# Reading a minibinder's interface with a Micrococcales metallopeptidase

The binder covers a patch of a Micrococcales metallopeptidase where strands present a phenylalanine and arginines, and neighbouring loops add a tryptophan, a tyrosine and many polar side chains. The target sequence may represent just one domain of the protein. All structures and binding effects described here are computed predictions, and none has been measured.

Target sequence: MGFGALEHYVQTTRLTLTEVVAEEQNSDYESGCAKLEGTWWRVRTARITPTKPGAFVAVWGRTPEGVTAPFSEGDDCAGLLVFVSDEDHLGAFRFPTADLATLGIYSSQRSAGKRGFRLYPPWSTSLNPQATRTQRKQTPFFEHLG

Starting binder, 69 residues: DKEFERLLAQAVKESADKEIEKSIKNATPEQMEKLRRDFERKVEGKPLSKKRKVDILLDLVLPFYDENN

A model of the two together, with the target as the first chain:
Amino acid sequence: MGFGALEHYVQTTRLTLTEVVAEEQNSDYESGCAKLEGTWWRVRTARITPTKPGAFVAVWGRTPEGVTAPFSEGDDCAGLLVFVSDEDHLGAFRFPTADLATLGIYSSQRSAGKRGFRLYPPWSTSLNPQATRTQRKQTPFFEHLG
Amino acid sequence: DKEFERLLAQAVKESADKEIEKSIKNATPEQMEKLRRDFERKVEGKPLSKKRKVDILLDLVLPFYDENN
């Protein structure tokens, strides 16, 4: 199953999922777009990495010219839905597109954007001050799933 | 492996990020070998295009930089 985290999410939230389109880029992150309650969302599953707390996710695409780029504030999807888990926890970040631009993840007049970023779910502890600040900015978008 | 080195250089170029470029340039032999092994594991036995291999490497380079900085 190429979208196991998304499937669990819709089962838990009881949202209606009508279509899933896999993306070629960022394939290690279960990358795609999903139509949830009639609205399109980019979806990813973040990966735990061995040397830092939290999880990492790639969020880049290719322009028609074939060059990689961060996504922009003008993206047609409503936002980005990122699933995160560890041994005992499961959750999701639901970021509206405008908030991704404010966070500097999607490109805008204020930021070039990022091709990937680190997520700190509320269950991540022992964070340094920078990671703690990042966690605080991300937490409003977070939803526990288990 | 000359193919790995060419693909890695292309992925770093496409990242368009000087900090990623510097991190790869300054990678220890152990870090570079891990990156190579991770890449080989992902492409082993698969009929992947050069473009697809570069995509895979870019996705490996991003967390590599984040992990080491």

The helical minibinder meets this surface mainly through helix 4, with further contacts from helices 1 and 3. Each design adds a mutation to the incumbent, the best binder so far, and is compared with it. The starting binder is the first incumbent.

## 1. E67V

The binder's Glu67, on helix 4, hydrogen-bonds to the target's Thr49 and Thr51 and forms a salt bridge with Arg118. With valine in its place, predicted binding is weaker. Val67 makes no lasting contact with the target. A short hydrocarbon side chain can neither accept hydrogen bonds nor pair with arginine, which probably explains the loss.

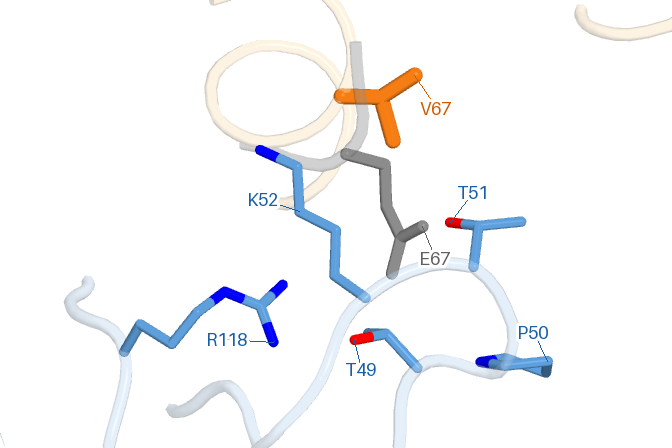
E67V beside the target's Thr49, Thr51 and Arg118, with the old side chain in gray, the new one in orange and target residues in blue. Dashes in these pictures mark polar contacts in a single prediction; only those that persist from model to model count as bonds in the text.

## 2. L62Q

Leu62, on the binder's helix 4, rests against the target's Phe56 and Arg115. The glutamine design is predicted to bind more weakly. Gln62 touches the same residues, and the binder's Asp55 even gains a hydrogen bond to the target's Gln25. The likely difference is chemical: an aromatic ring and the hydrocarbon stem of an arginine suit leucine better than an amide, which is costly to remove from water.

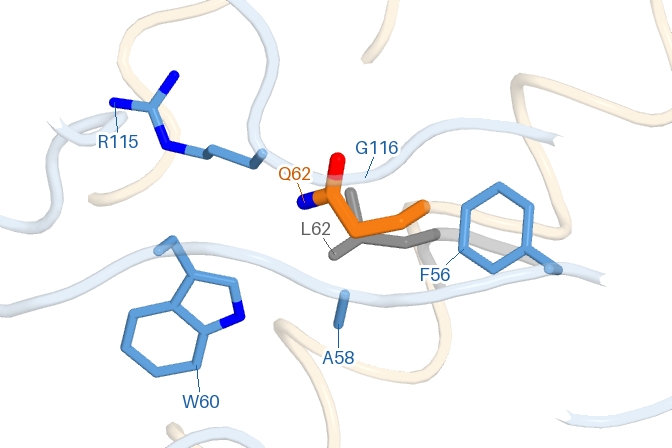
L62Q with the target's Phe56, Ala58, Trp60 and Arg115.

## 3. E14D

On helix 1, the binder's Glu14 forms a salt bridge with the target's Arg62, lies against Thr68 and hydrogen-bonds to that threonine through its backbone. Shortening it to aspartate weakens predicted binding. Asp14 keeps the salt bridge and adds a backbone-to-backbone bond with Thr68, but loses the packing there. The binder's Asp59 also loses its bond to the backbone of the target's Asn26, although Asp66 gains contact with the target's Arg118. Length seems to matter here as well as charge.

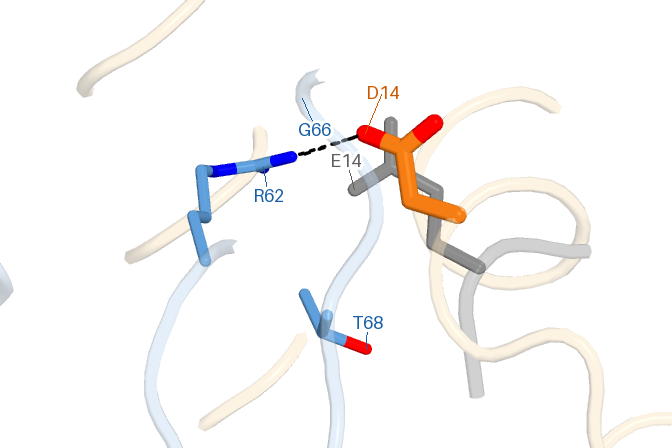
E14D with the target's Arg62, Gly66 and Thr68.

## 4. E67I

Isoleucine now replaces the binder's Glu67, the partner of the target's Thr49, Thr51 and Arg118. Predicted binding is weaker. Ile67 finds no stable partner, the binder shifts on the target, and its Asp66 loses contact with the target's Lys52 and Phe56. As with valine, hydrocarbon appears to be a poor substitute for the carboxylate's polar interactions.

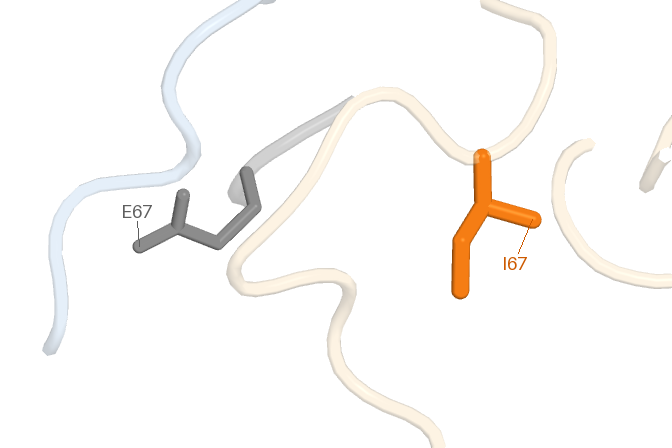
E67I with the old binder laid onto the new pose, and no target residue near enough to be drawn.

## 5. L58T

The binder's Leu58, on helix 4, lies against the target's Trp60 and Thr68. Threonine here gives a design that is predicted to bind more weakly. Thr58 still touches Trp60 but no longer reaches Thr68, and the binder's Glu14 loses its backbone bond to that same threonine. A new contact between the binder's Leu62 and the target's Ala58 does not compensate. The smaller, more polar side chain probably fills this space less well.

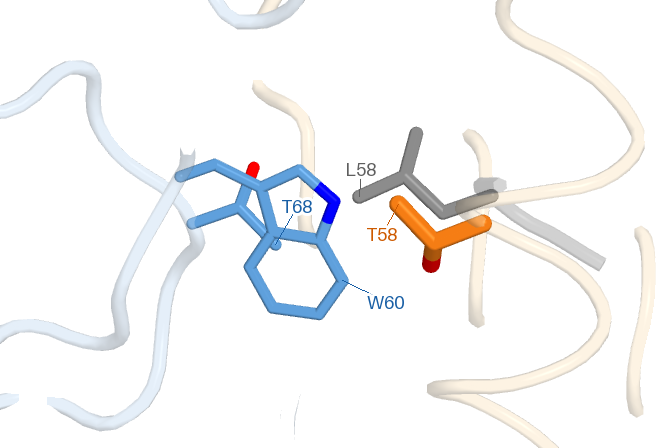
L58T with the target's Trp60 and Thr68.

## 6. E67Q

Glutamine keeps the length of the binder's Glu67 but removes the charge it brings to the target's Arg118, Thr49 and Thr51. The result is weaker predicted binding. Gln67 only brushes the target's Lys52, and the binder's Lys42 loses its packing against the target's Asp28. An amide can hydrogen-bond, yet the threonine bonds disappear along with the salt bridge, suggesting that the charge holds this side chain in position.

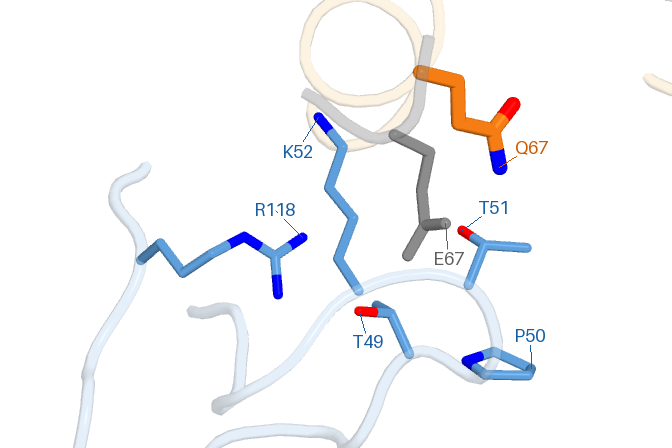
E67Q with the target's Thr49, Thr51, Lys52 and Arg118.

## 7. E67W

A bulky tryptophan takes the place of the binder's Glu67, beside the target's threonine-bearing loop and Arg118. This design is predicted to bind more weakly. Trp67 merely grazes the target's Lys52. Every replacement tried here gives up the negative charge and its polar contacts, the simplest explanation for their shared outcome. The starting binder remains the incumbent.

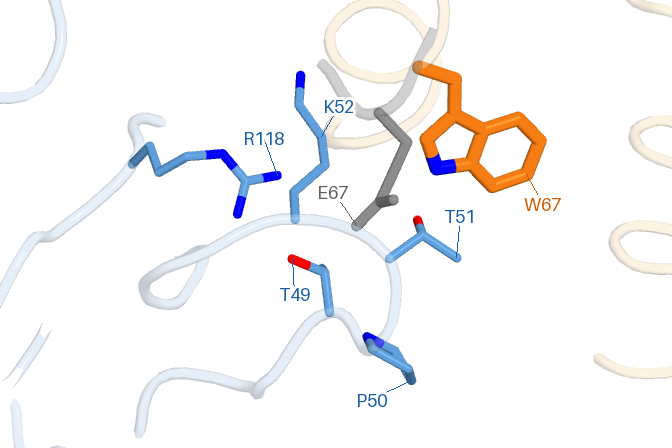
E67W with the target's Thr49, Thr51, Lys52 and Arg118.

## 8. D66H

The binder's Asp66, on helix 4, touches the target's Phe56, forms a salt bridge with Arg118 and bonds to Lys52 through its own backbone. With histidine, predicted binding is weaker. His66 stays against Phe56 and hydrogen-bonds to the backbone of the target's Gly116, but the links to Arg118 and Lys52 are gone. The binder's Glu14 and Glu67 also lose bonds to the target's Thr68 and Thr49, respectively. The new contacts seem a poor exchange for a charge pair and the hydrogen bonds lost with it.

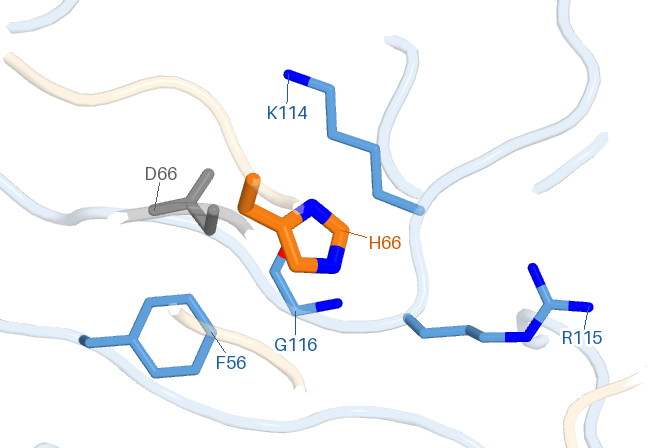
D66H, with the old binder laid onto the new pose, beside the target's Phe56, Arg115 and Gly116.

## 9. P63F

Pro63, on the binder's helix 4, touches only the target's Phe56. With phenylalanine there, predicted binding is stronger. Phe63 keeps that contact and extends to the target's Arg47 and Thr49, plausibly burying more surface. Removing proline may also help the helix by restoring a backbone hydrogen-bond donor. The binder's Lys42 no longer sits near the like-charged target Arg47, and the gain comes even though Glu67 loses side-chain bonds to the target's Thr49 and Thr51. The P63F design becomes the incumbent.

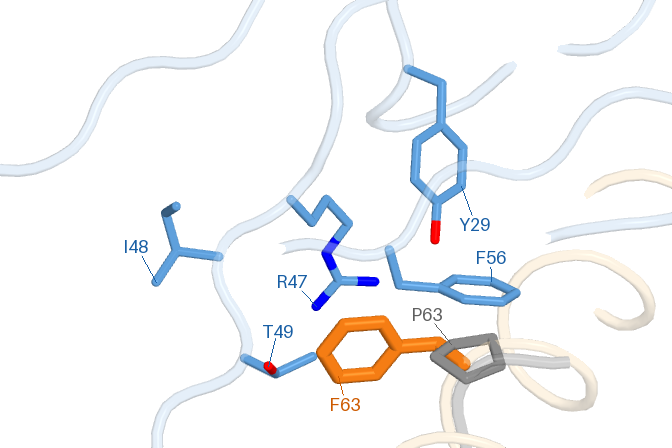
P63F with the target's Tyr29, Arg47, Thr49 and Phe56.

## 10. R52Q

In the new incumbent, the binder's Arg52, on helix 4, lies against the target's Glu24 and hydrogen-bonds to its backbone. Changing it to glutamine weakens predicted binding. Gln52 holds no consistent contact with the target. Arginine's reach and positive charge probably both suit this acidic loop.

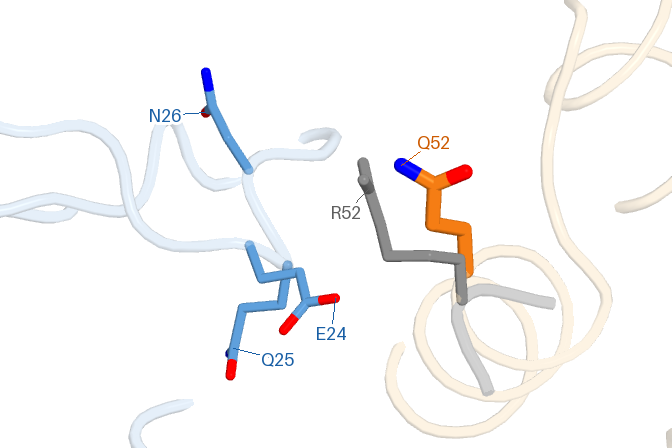
R52Q with the target's Glu24, Gln25 and Asn26.

## 11. D55Q

The binder's Asp55, on helix 4, sits against the target's Gln25 and Trp60 and forms a salt bridge with Arg62. The glutamine design is predicted to bind far more weakly. Gln55 touches Trp60 and Arg62 but cannot make the salt bridge. The Gln25 contact disappears, as does the bond from the binder's Arg52 to the target's Glu24. The size of the loss suggests that this charge pair anchors the surrounding contacts.

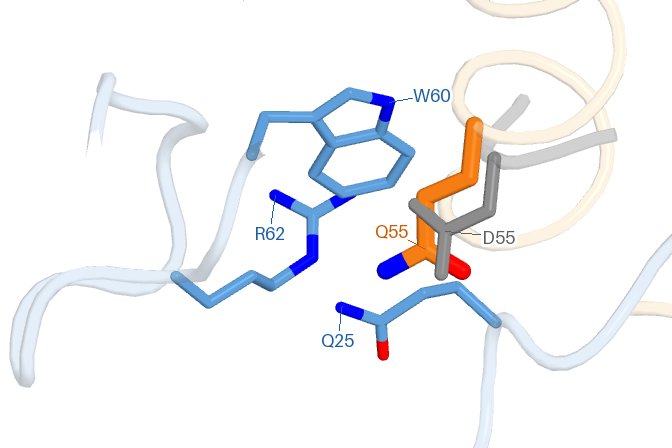
D55Q with the target's Gln25, Trp60 and Arg62.

## 12. L62K

Lysine replaces the binder's Leu62, which rests on the target's Phe56 and Arg115. Predicted binding is much weaker. The modelled placement of the binder is too uncertain for any new contacts to be read from it. One plausible cause is the cost of burying a positive charge next to an arginine.

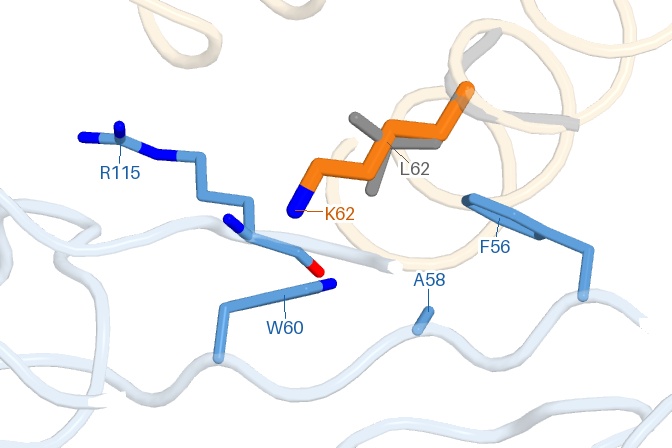
L62K laid onto the earlier design's pose, with the target's Phe56, Ala58, Trp60 and Arg115.

## 13. L62R

Arginine is next at the binder's Leu62, between the target's Phe56 and Arg115. This design is predicted to bind much more weakly. The new side chain touches both residues and hydrogen-bonds to the target's Thr68, but brings its positive charge close to Arg115. On the binder's helix 1, Glu14 and Ser15 lose their backbone bonds to the target's Thr68 and Arg115. Together, glutamine, lysine and arginine suggest that this position favors a nonpolar side chain and tolerates positive charge especially poorly.

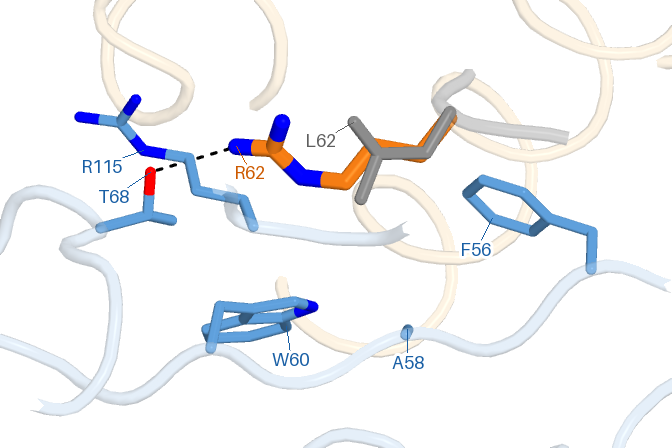
L62R with the target's Phe56, Trp60, Thr68 and Arg115.

## 14. A16G

Ala16, in the binder's loop after helix 1, makes only glancing contact with the target's Arg115. Trimming it to glycine strengthens predicted binding. Gly16 touches Arg115 just as lightly, while the binder's Asp55 gains a hydrogen bond to the target's Gln25. That bond also appears with L62Q and L62R, so the contacts do not explain the gain; glycine may simply let the loop adopt a more comfortable backbone shape. The incumbent now carries P63F+A16G.

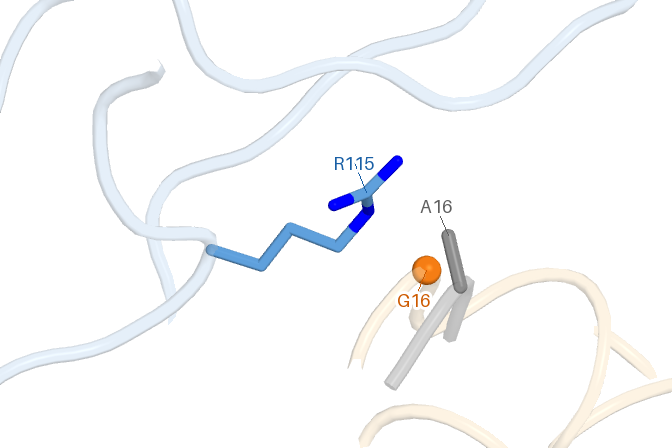
A16G beside the target's Arg115.

## 15. R52D

In this incumbent, the binder's Arg52 only skims the target's Glu24. With aspartate there, predicted binding is weaker. Asp52 has no persistent target contact, and the binder's Asp55 loses its hydrogen bond and packing with the target's Gln25. Like glutamine, aspartate gives up arginine's length and positive charge, and it may also be repelled by the acidic loop.

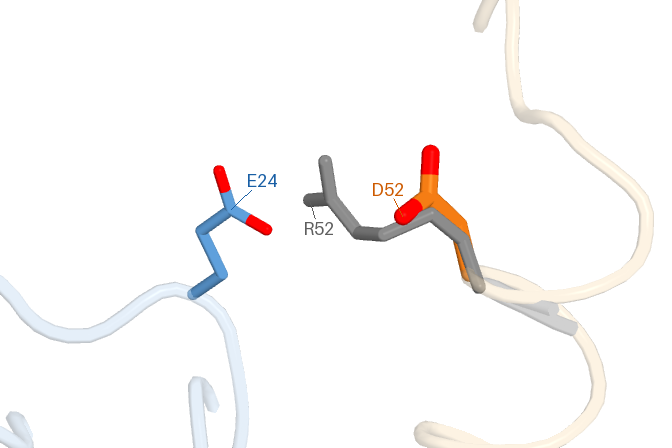
R52D beside the target's Glu24.

## 16. E14K

The binder's Glu14 pairs with the target's Arg62, lies against Thr68 and makes backbone hydrogen bonds to Thr68 and Arg115. Reversing its charge with lysine makes predicted binding far weaker. Lys14 retains the bond to Arg115 but loses Thr68 and puts a positive charge near Arg62. The binder's Asp55 and Leu58 also let go of the target's Gln25 and Thr68, respectively. Swapping attraction for repulsion probably accounts for a larger loss than with aspartate, which keeps the charge.

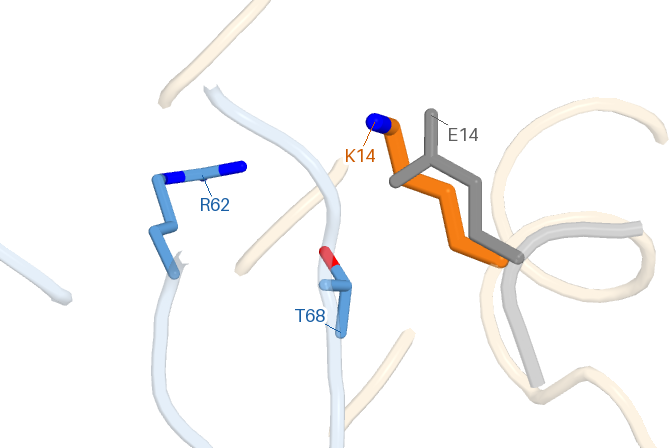
E14K with the target's Arg62 and Thr68.

## What this target wants from a binder

The best design overall is P63F+A16G. It is predicted to bind far more tightly than the starting binder, and its interface is modelled with confidence.

Final binder: DKEFERLLAQAVKESGDKEIEKSIKNATPEQMEKLRRDFERKVEGKPLSKKRKVDILLDLVLFFYDENN

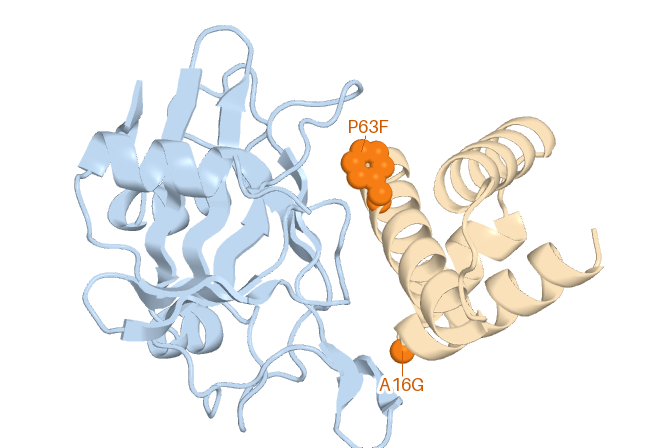
The final complex, with the target in pale blue, the binder in pale orange and side chains that differ from the start as orange spheres.

The predictions favor a nonpolar stripe along the binder's helix 4: Leu58 against the target's Trp60 and Thr68, Leu62 against Phe56 and Arg115, and an aromatic Phe63 spanning Arg47, Thr49 and Phe56.

Around that stripe, they favor acids facing the target's arginines. The binder's Glu14 and Asp55 both pair with the target's Arg62, with glutamate preferred to aspartate at 14, and Asp66 pairs with Arg118. Glu67 beats every replacement tried in the starting binder, although it is not among the final design's main contacts. Arginine is preferred at binder position 52 and glycine at 16, though neither touches the target much in the final design. The binder's Asp59, bonded to the target's Asn26 and Trp60, and Lys42, paired with Asp28, also sit in the interface but are untested.

The predictions argue most strongly against positive charge at binder positions 14 and 62 and against neutralizing Asp55. They also disfavor polar substitutes for Leu58 or Leu62, and giving up the acid at 66.